# Nanobody substitutions against an HscB homolog

The target is the co-chaperone protein HscB homolog from Gammaproteobacteria.

Target sequence: MSEASGPDYFGLFGLPESFEVDTEALAERYRELQREAHPDRHAGGDDRQRRIAVQEAANINEGYRVLKDPVARARHLLERRGLPMNDETDTTMDPSFLMQQMELREQLAAVRQADDPFAALEDLRRTVDGAAREQREALAADFADGSQEALERAREGVRKLQFLQKLAAEADAVDEDLTEAS

Starting nanobody, numbered sequentially along its chain: EVQLVESGGGLVKPGGSLRLSCAASGFTFEVYAMAWFRQAPGKEREFVSAIAFDGGTYYADSVKGRFTISRDNAKNSLYLQMNSLRAEDTAVYYCAALRLTRKYSTDPEDYLYWGQGTLVTVSS

All structures and binding effects here are computed predictions, not laboratory measurements.

## Mutant 1: p.Val31Tyr/p.Tyr32Gln/p.Tyr111Asp

Against the starting design, our first baseline, p.Val31Tyr/p.Tyr32Gln/p.Tyr111Asp is predicted to bind more weakly. In the baseline, CDR1 residues Val31 and Tyr32 lie against target Glu36, with Tyr32 also hydrogen-bonding to it. In CDR3, Tyr111 makes a backbone hydrogen bond to target Arg48. The mutant cannot be placed reliably, so its contacts are unknown.

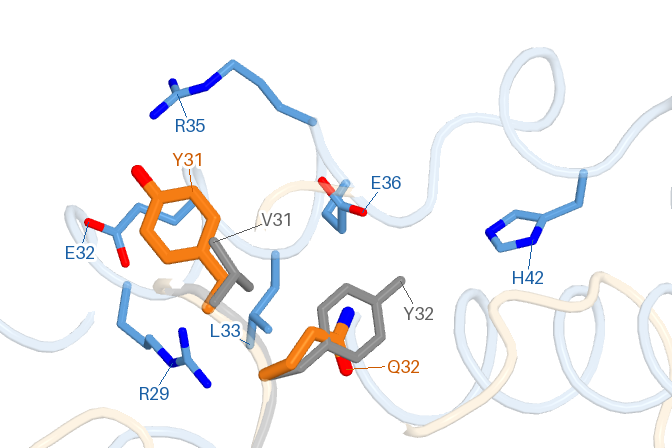
p.Val31Tyr/p.Tyr32Gln overlaid on the baseline pose near target Leu33 and Glu36, with old side chains gray, new ones orange and target residues blue. Only one of the repeated predictions is pictured each time, with dashes for its possible hydrogen bonds; the text goes by what most predictions agree on, which may be fewer bonds.

## Mutant 2: p.Thr101Leu

Predicted binding under p.Thr101Leu is impaired. Binder Thr101 touches target Leu12, Glu56 and Asn59, and hydrogen-bonds to Glu56 through both backbone and side chain. Leucine has no hydroxyl, which may matter in this pose, although there is no dependable mutant structure to check.

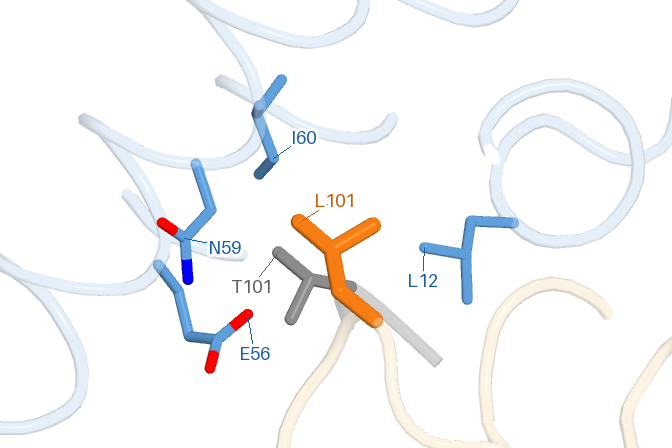
p.Thr101Leu beside target Leu12, Glu56, Asn59 and Ile60.

## Mutant 3: p.Tyr32Asn/p.Arg99His/p.Leu100Tyr

The p.Tyr32Asn/p.Arg99His/p.Leu100Tyr variant loses predicted affinity. In the baseline's CDR3, Arg99 forms a salt bridge with target Glu56, while Leu100 rests against target Glu36, Ala37 and Glu56. These contacts and binder Tyr32's hydrogen bond are all at stake together. The new pose is uncertain, and no single substitution can be blamed.

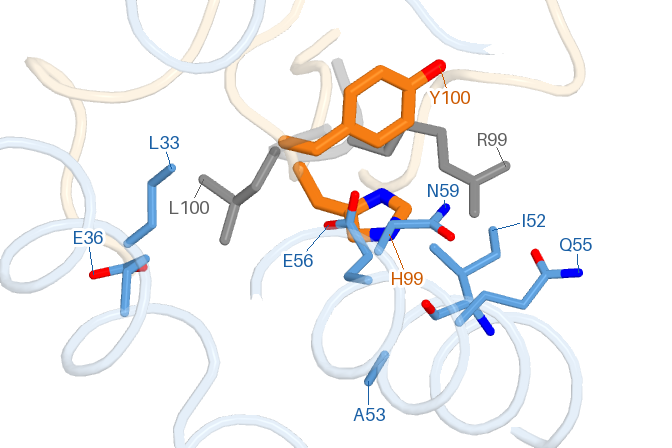
p.Arg99His/p.Leu100Tyr overlaid on the baseline pose near target Glu36, Ile52 and Glu56.

## Mutant 4: p.Thr28Leu/p.Tyr32Arg/p.Phe53Asn

Taken as a whole, p.Thr28Leu/p.Tyr32Arg/p.Phe53Asn is expected to bind more tightly than the baseline. Where binder Tyr32 engaged only target Glu36, Arg32 forms salt bridges with both Glu36 and Glu56, placing a positive charge between two carboxylates. Binder Leu28 gives up threonine's hydrogen bond to Glu36 but makes a backbone one and touches target Leu33. In CDR2, Asn53 only grazes target Gly11, whereas Phe53 lay against Gly14 and Arg29.

The pose also shifts. Binder Glu30 pairs with target Arg29, binder Leu100 reaches target Leu12, and binder Glu109 meets target Arg48. Meanwhile, binder Val31 and Arg99 let go of target Glu36 and Glu56, respectively. The credit cannot be divided, and all three substitutions enter the new baseline.

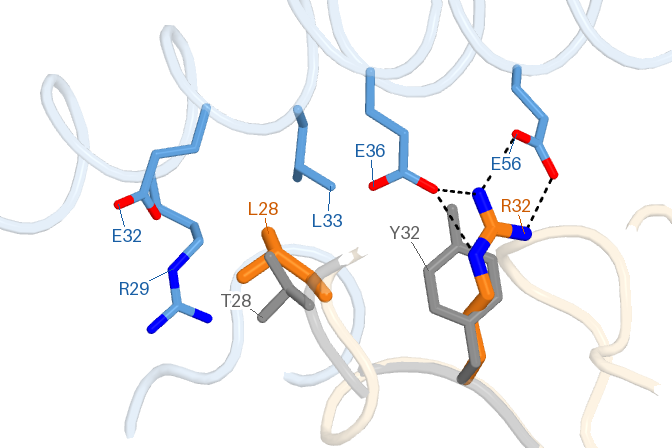
p.Thr28Leu/p.Tyr32Arg near target Leu33, Glu36 and Glu56, with the old binder overlaid on the new pose.

## Mutant 5: p.Val31Thr/p.Arg99Lys/p.Leu100Tyr

Here we examine p.Val31Thr/p.Arg99Lys/p.Leu100Tyr, which greatly diminishes predicted binding. The baseline's Leu100 now sits against target Leu12, Glu56 and Ile60. A larger, more polar tyrosine may fit this partly hydrophobic site poorly, but two other residues change too, and no trustworthy pose emerges.

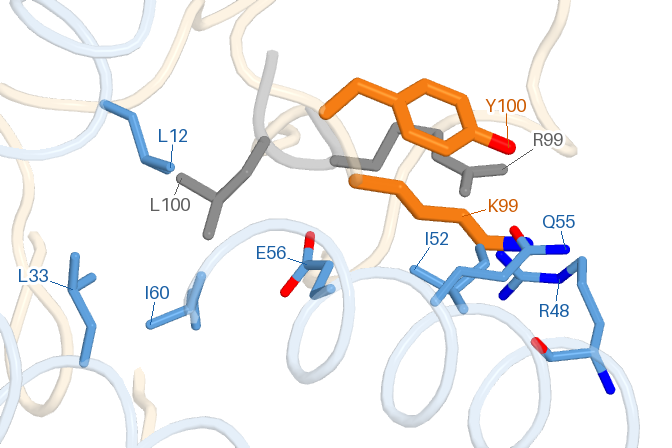
p.Arg99Lys/p.Leu100Tyr overlaid on the baseline pose near target Leu12, Gln55, Glu56 and Ile60.

## Mutant 6: p.Gly26Ala/p.Val31Phe/p.Leu100Tyr

Computationally, p.Gly26Ala/p.Val31Phe/p.Leu100Tyr binds far less favorably than the baseline. Binder Gly26 makes a backbone hydrogen bond to target Arg41, and binder Val31 skims target Gly11 through Gly14, Arg29 and Leu33. Every substitution adds bulk, so crowding is plausible, although the mutant's placement is unresolved.

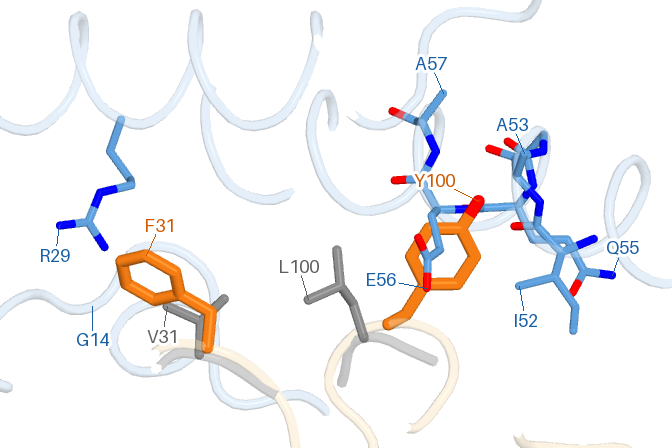
p.Val31Phe/p.Leu100Tyr overlaid on the baseline pose near target Gly14, Arg29 and Glu56.

## Mutant 7: p.Arg99Trp

Against the baseline, p.Arg99Trp gives weaker predicted binding. Binder Arg99 lies along target Ile52 and hydrogen-bonds to Gln55. A broad, rigid indole may struggle to do both, but the modelled complex is too uncertain to say.

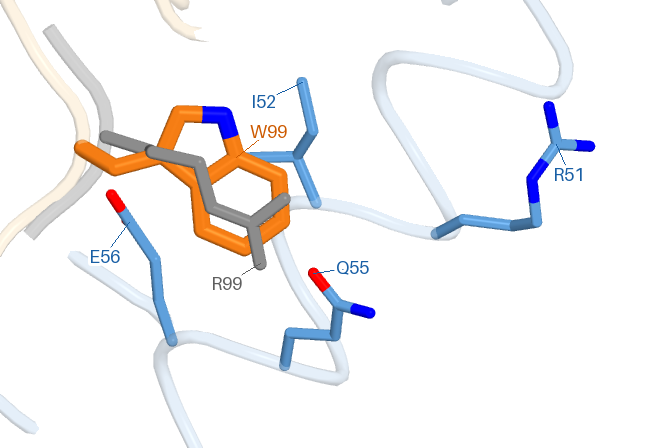
p.Arg99Trp beside target Arg51, Ile52, Gln55 and Glu56.

## Mutant 8: p.Arg32Lys

Modelled binding under p.Arg32Lys is severely impaired. Binder Arg32 bridges target Glu36 and Glu56, whereas the lysine mutant finds no convincing pose. Positive charge alone therefore seems insufficient. Arginine's longer reach and its flat guanidinium group, which donates hydrogen bonds over a wider span, probably matter.

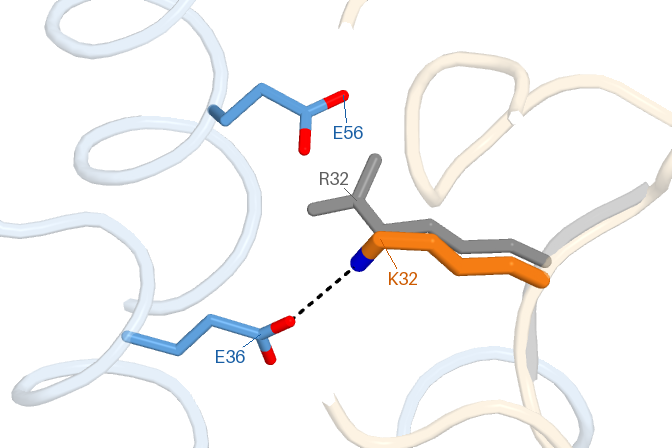
p.Arg32Lys with target Glu36 and Glu56.

## Mutant 9: p.Tyr111Asp

The p.Tyr111Asp variant loses much of its predicted affinity. Binder Tyr111 bonds to target Arg48 through the backbone, as aspartate could in principle do. That contact does not explain the loss, and the mutant has no reliable pose. An acid placed near an arginine is no guarantee of a useful salt bridge.

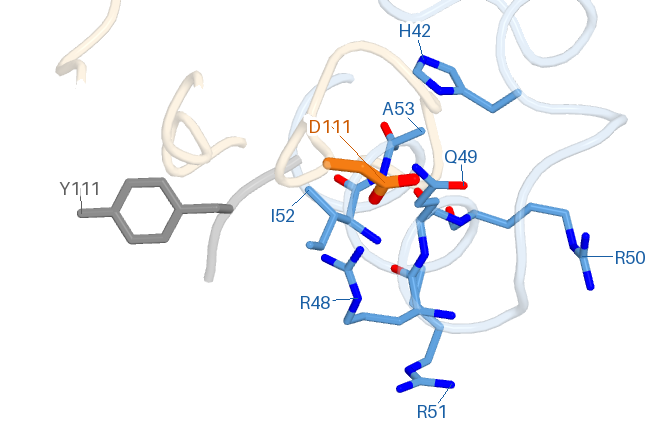
p.Tyr111Asp overlaid on the baseline pose near target Arg48, Gln49 and Ile52.

## Mutant 10: p.Val31Leu/p.Arg32Tyr/p.Leu112Ala

As a set, p.Val31Leu/p.Arg32Tyr/p.Leu112Ala is expected to bind far less tightly than the baseline. Tyrosine cannot make binder Arg32's salt bridges, and alanine removes most of the side chain that binder Leu112 lays against target Gln49 and Ile52. Either could contribute, though the new contacts cannot be established.

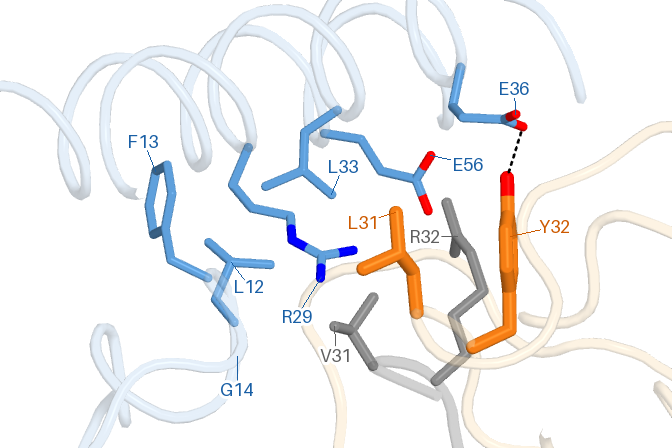
p.Val31Leu/p.Arg32Tyr near target Arg29, Leu33, Glu36 and Glu56.

## Mutant 11: p.Leu28Thr

Here we consider p.Leu28Thr, which enhances predicted binding. The restored threonine keeps the backbone hydrogen bond to target Glu36, adds one from its side chain, and leans on target Arg29 in place of Leu33. Glu36 loses its salt bridge with binder Arg32 and its hydrogen bond with binder Tyr113, so the small hydroxyl side chain appears to be a good partner for it.

Thr28 joins the baseline. The result suggests that the gain in mutant 4 comes from Arg32, Asn53 or both.

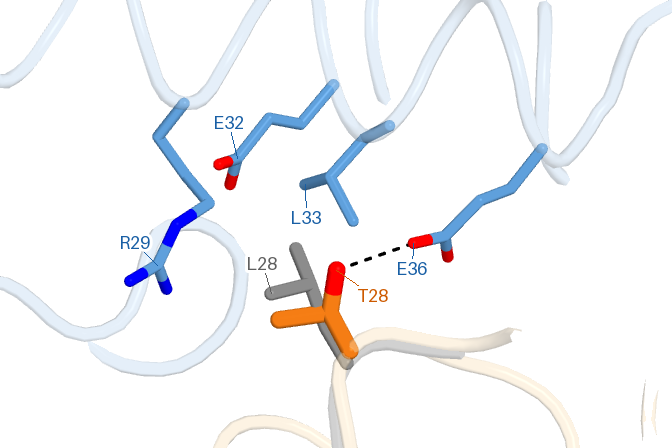
p.Leu28Thr beside target Arg29, Glu32, Leu33 and Glu36.

## Mutant 12: p.Val31Leu

Computationally, the binder carrying p.Val31Leu binds less favorably than the baseline. Leucine presses on target Arg29 and Leu33, which valine only brushes, and binder Arg32 regains its salt bridge with target Glu36. However, binder Leu100 loses contact with target Ile60. Extra bulk in CDR1 may unsettle CDR3, so a local gain in contact must be weighed against the whole interface.

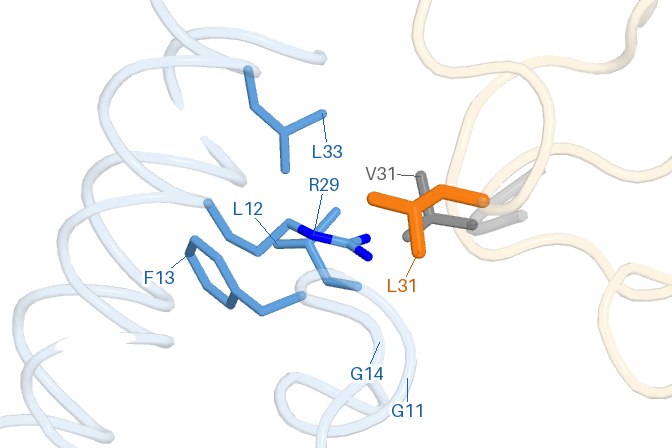
p.Val31Leu near target Gly11 through Gly14, Arg29 and Leu33.

## Mutant 13: p.Arg99His

Compared with the baseline, p.Arg99His is about equivalent in predicted binding. Like arginine, histidine touches target Ile52 and hydrogen-bonds to Gln55, suggesting that in this pose these contacts matter more than a full positive charge. The baseline keeps Arg99.

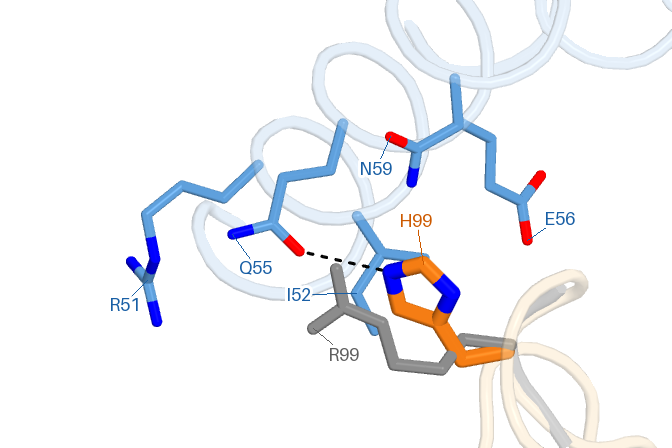
p.Arg99His beside target Ile52, Gln55 and Glu56.

## Mutant 14: p.Thr101Leu

Predicted binding under p.Thr101Leu is greatly improved. In the current baseline, Thr101 contacts only target Asn59. Leucine keeps that contact and extends to target Pro7, Asp8, Tyr9 and Leu12, probably burying more nonpolar surface. Binder Thr28 also gains contact with target Leu33. Leu101 is carried forward.

Compare mutant 2, where the same substitution weakens predicted binding. There threonine hydrogen-bonds to target Glu56, whereas here it has no such bonds to lose. The value of a substitution seems to depend on the pose in which it is made.

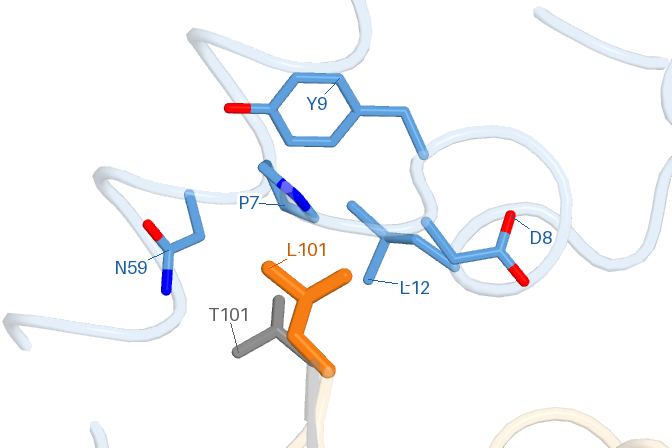
p.Thr101Leu with target Pro7, Asp8, Tyr9, Leu12 and Asn59.

## Mutant 15: p.Arg99Tyr/p.Leu100Trp/p.Leu112Gln

The p.Arg99Tyr/p.Leu100Trp/p.Leu112Gln variant suffers a large loss of predicted affinity. In the baseline, Arg99 and Leu112 both cover target Ile52. Glutamine would make that cover more polar, and tryptophan may overfill the site beside target Leu12 and Ile60. Without a credible pose, both remain inferences.

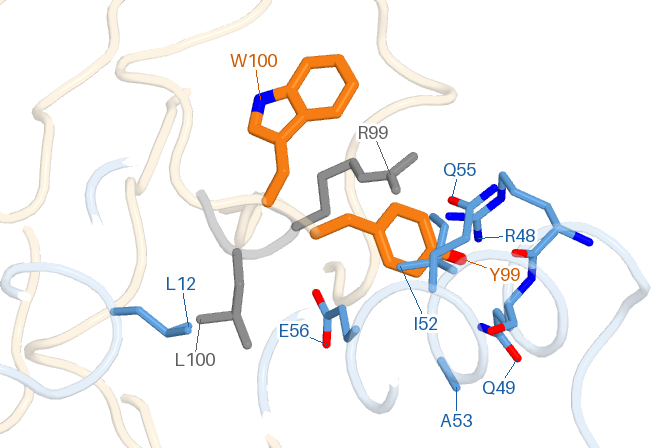
p.Arg99Tyr/p.Leu100Trp overlaid on the baseline pose near target Leu12, Ile52 and Glu56.

## Mutant 16: p.Arg99Ser/p.Leu100Lys/p.Leu112Trp

Taken as a whole, p.Arg99Ser/p.Leu100Lys/p.Leu112Trp is expected to bind much less tightly than the baseline. Serine may fall short of target Gln55, lysine would bring charge beside target Leu12 and Ile60, and tryptophan could crowd target Gln49 and Ile52. The binding geometry is undetermined, and these effects cannot be separated.

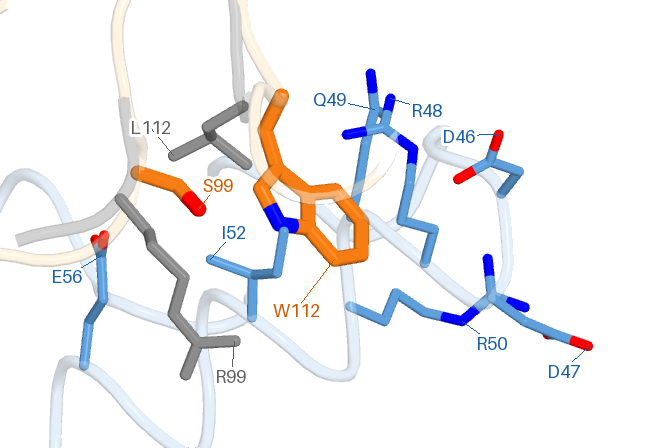
p.Arg99Ser/p.Leu112Trp overlaid on the baseline pose near target Arg48, Gln49 and Ile52.

## The final design

The best design is mutant 14, which differs from the start by p.Tyr32Arg/p.Phe53Asn/p.Thr101Leu. It is predicted to bind far more strongly than the start, and its interface is modelled with confidence.

Final sequence: EVQLVESGGGLVKPGGSLRLSCAASGFTFEVRAMAWFRQAPGKEREFVSAIANDGGTYYADSVKGRFTISRDNAKNSLYLQMNSLRAEDTAVYYCAALRLLRKYSTDPEDYLYWGQGTLVTVSS

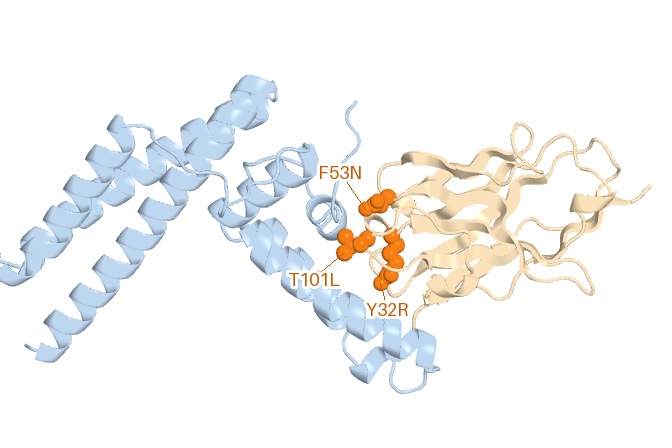
The final complex, with the target pale blue, the binder pale orange and the side chains that differ from the start as orange spheres.

## What this target wants from a binder

In CDR3, the predictions favor leucine at position 100, against target Leu12, Glu56 and Ile60. They also favor it at 101, against the target's Pro7 to Tyr9 stretch, once binder Arg32 and Asn53 are present. Position 99 accepts arginine or histidine, each able to touch target Ile52 and hydrogen-bond to Gln55. Binder Tyr111 and Leu112 hold target Arg48, Gln49 and Ile52.

In CDR1, they favor threonine at 28 for target Glu36, a compact valine at 31 near target Leu12, and arginine at 32 for target Glu56. Binder Glu30 adds a salt bridge to target Arg29, and Asn53 in CDR2 hydrogen-bonds to the backbone of target Gly11.

The predictions argue against leucine at binder positions 28 and 31, lysine at 32, tryptophan at 99 and aspartate at 111. Replacing Leu100 or Leu112 also looks risky, although that evidence comes only from combined substitutions.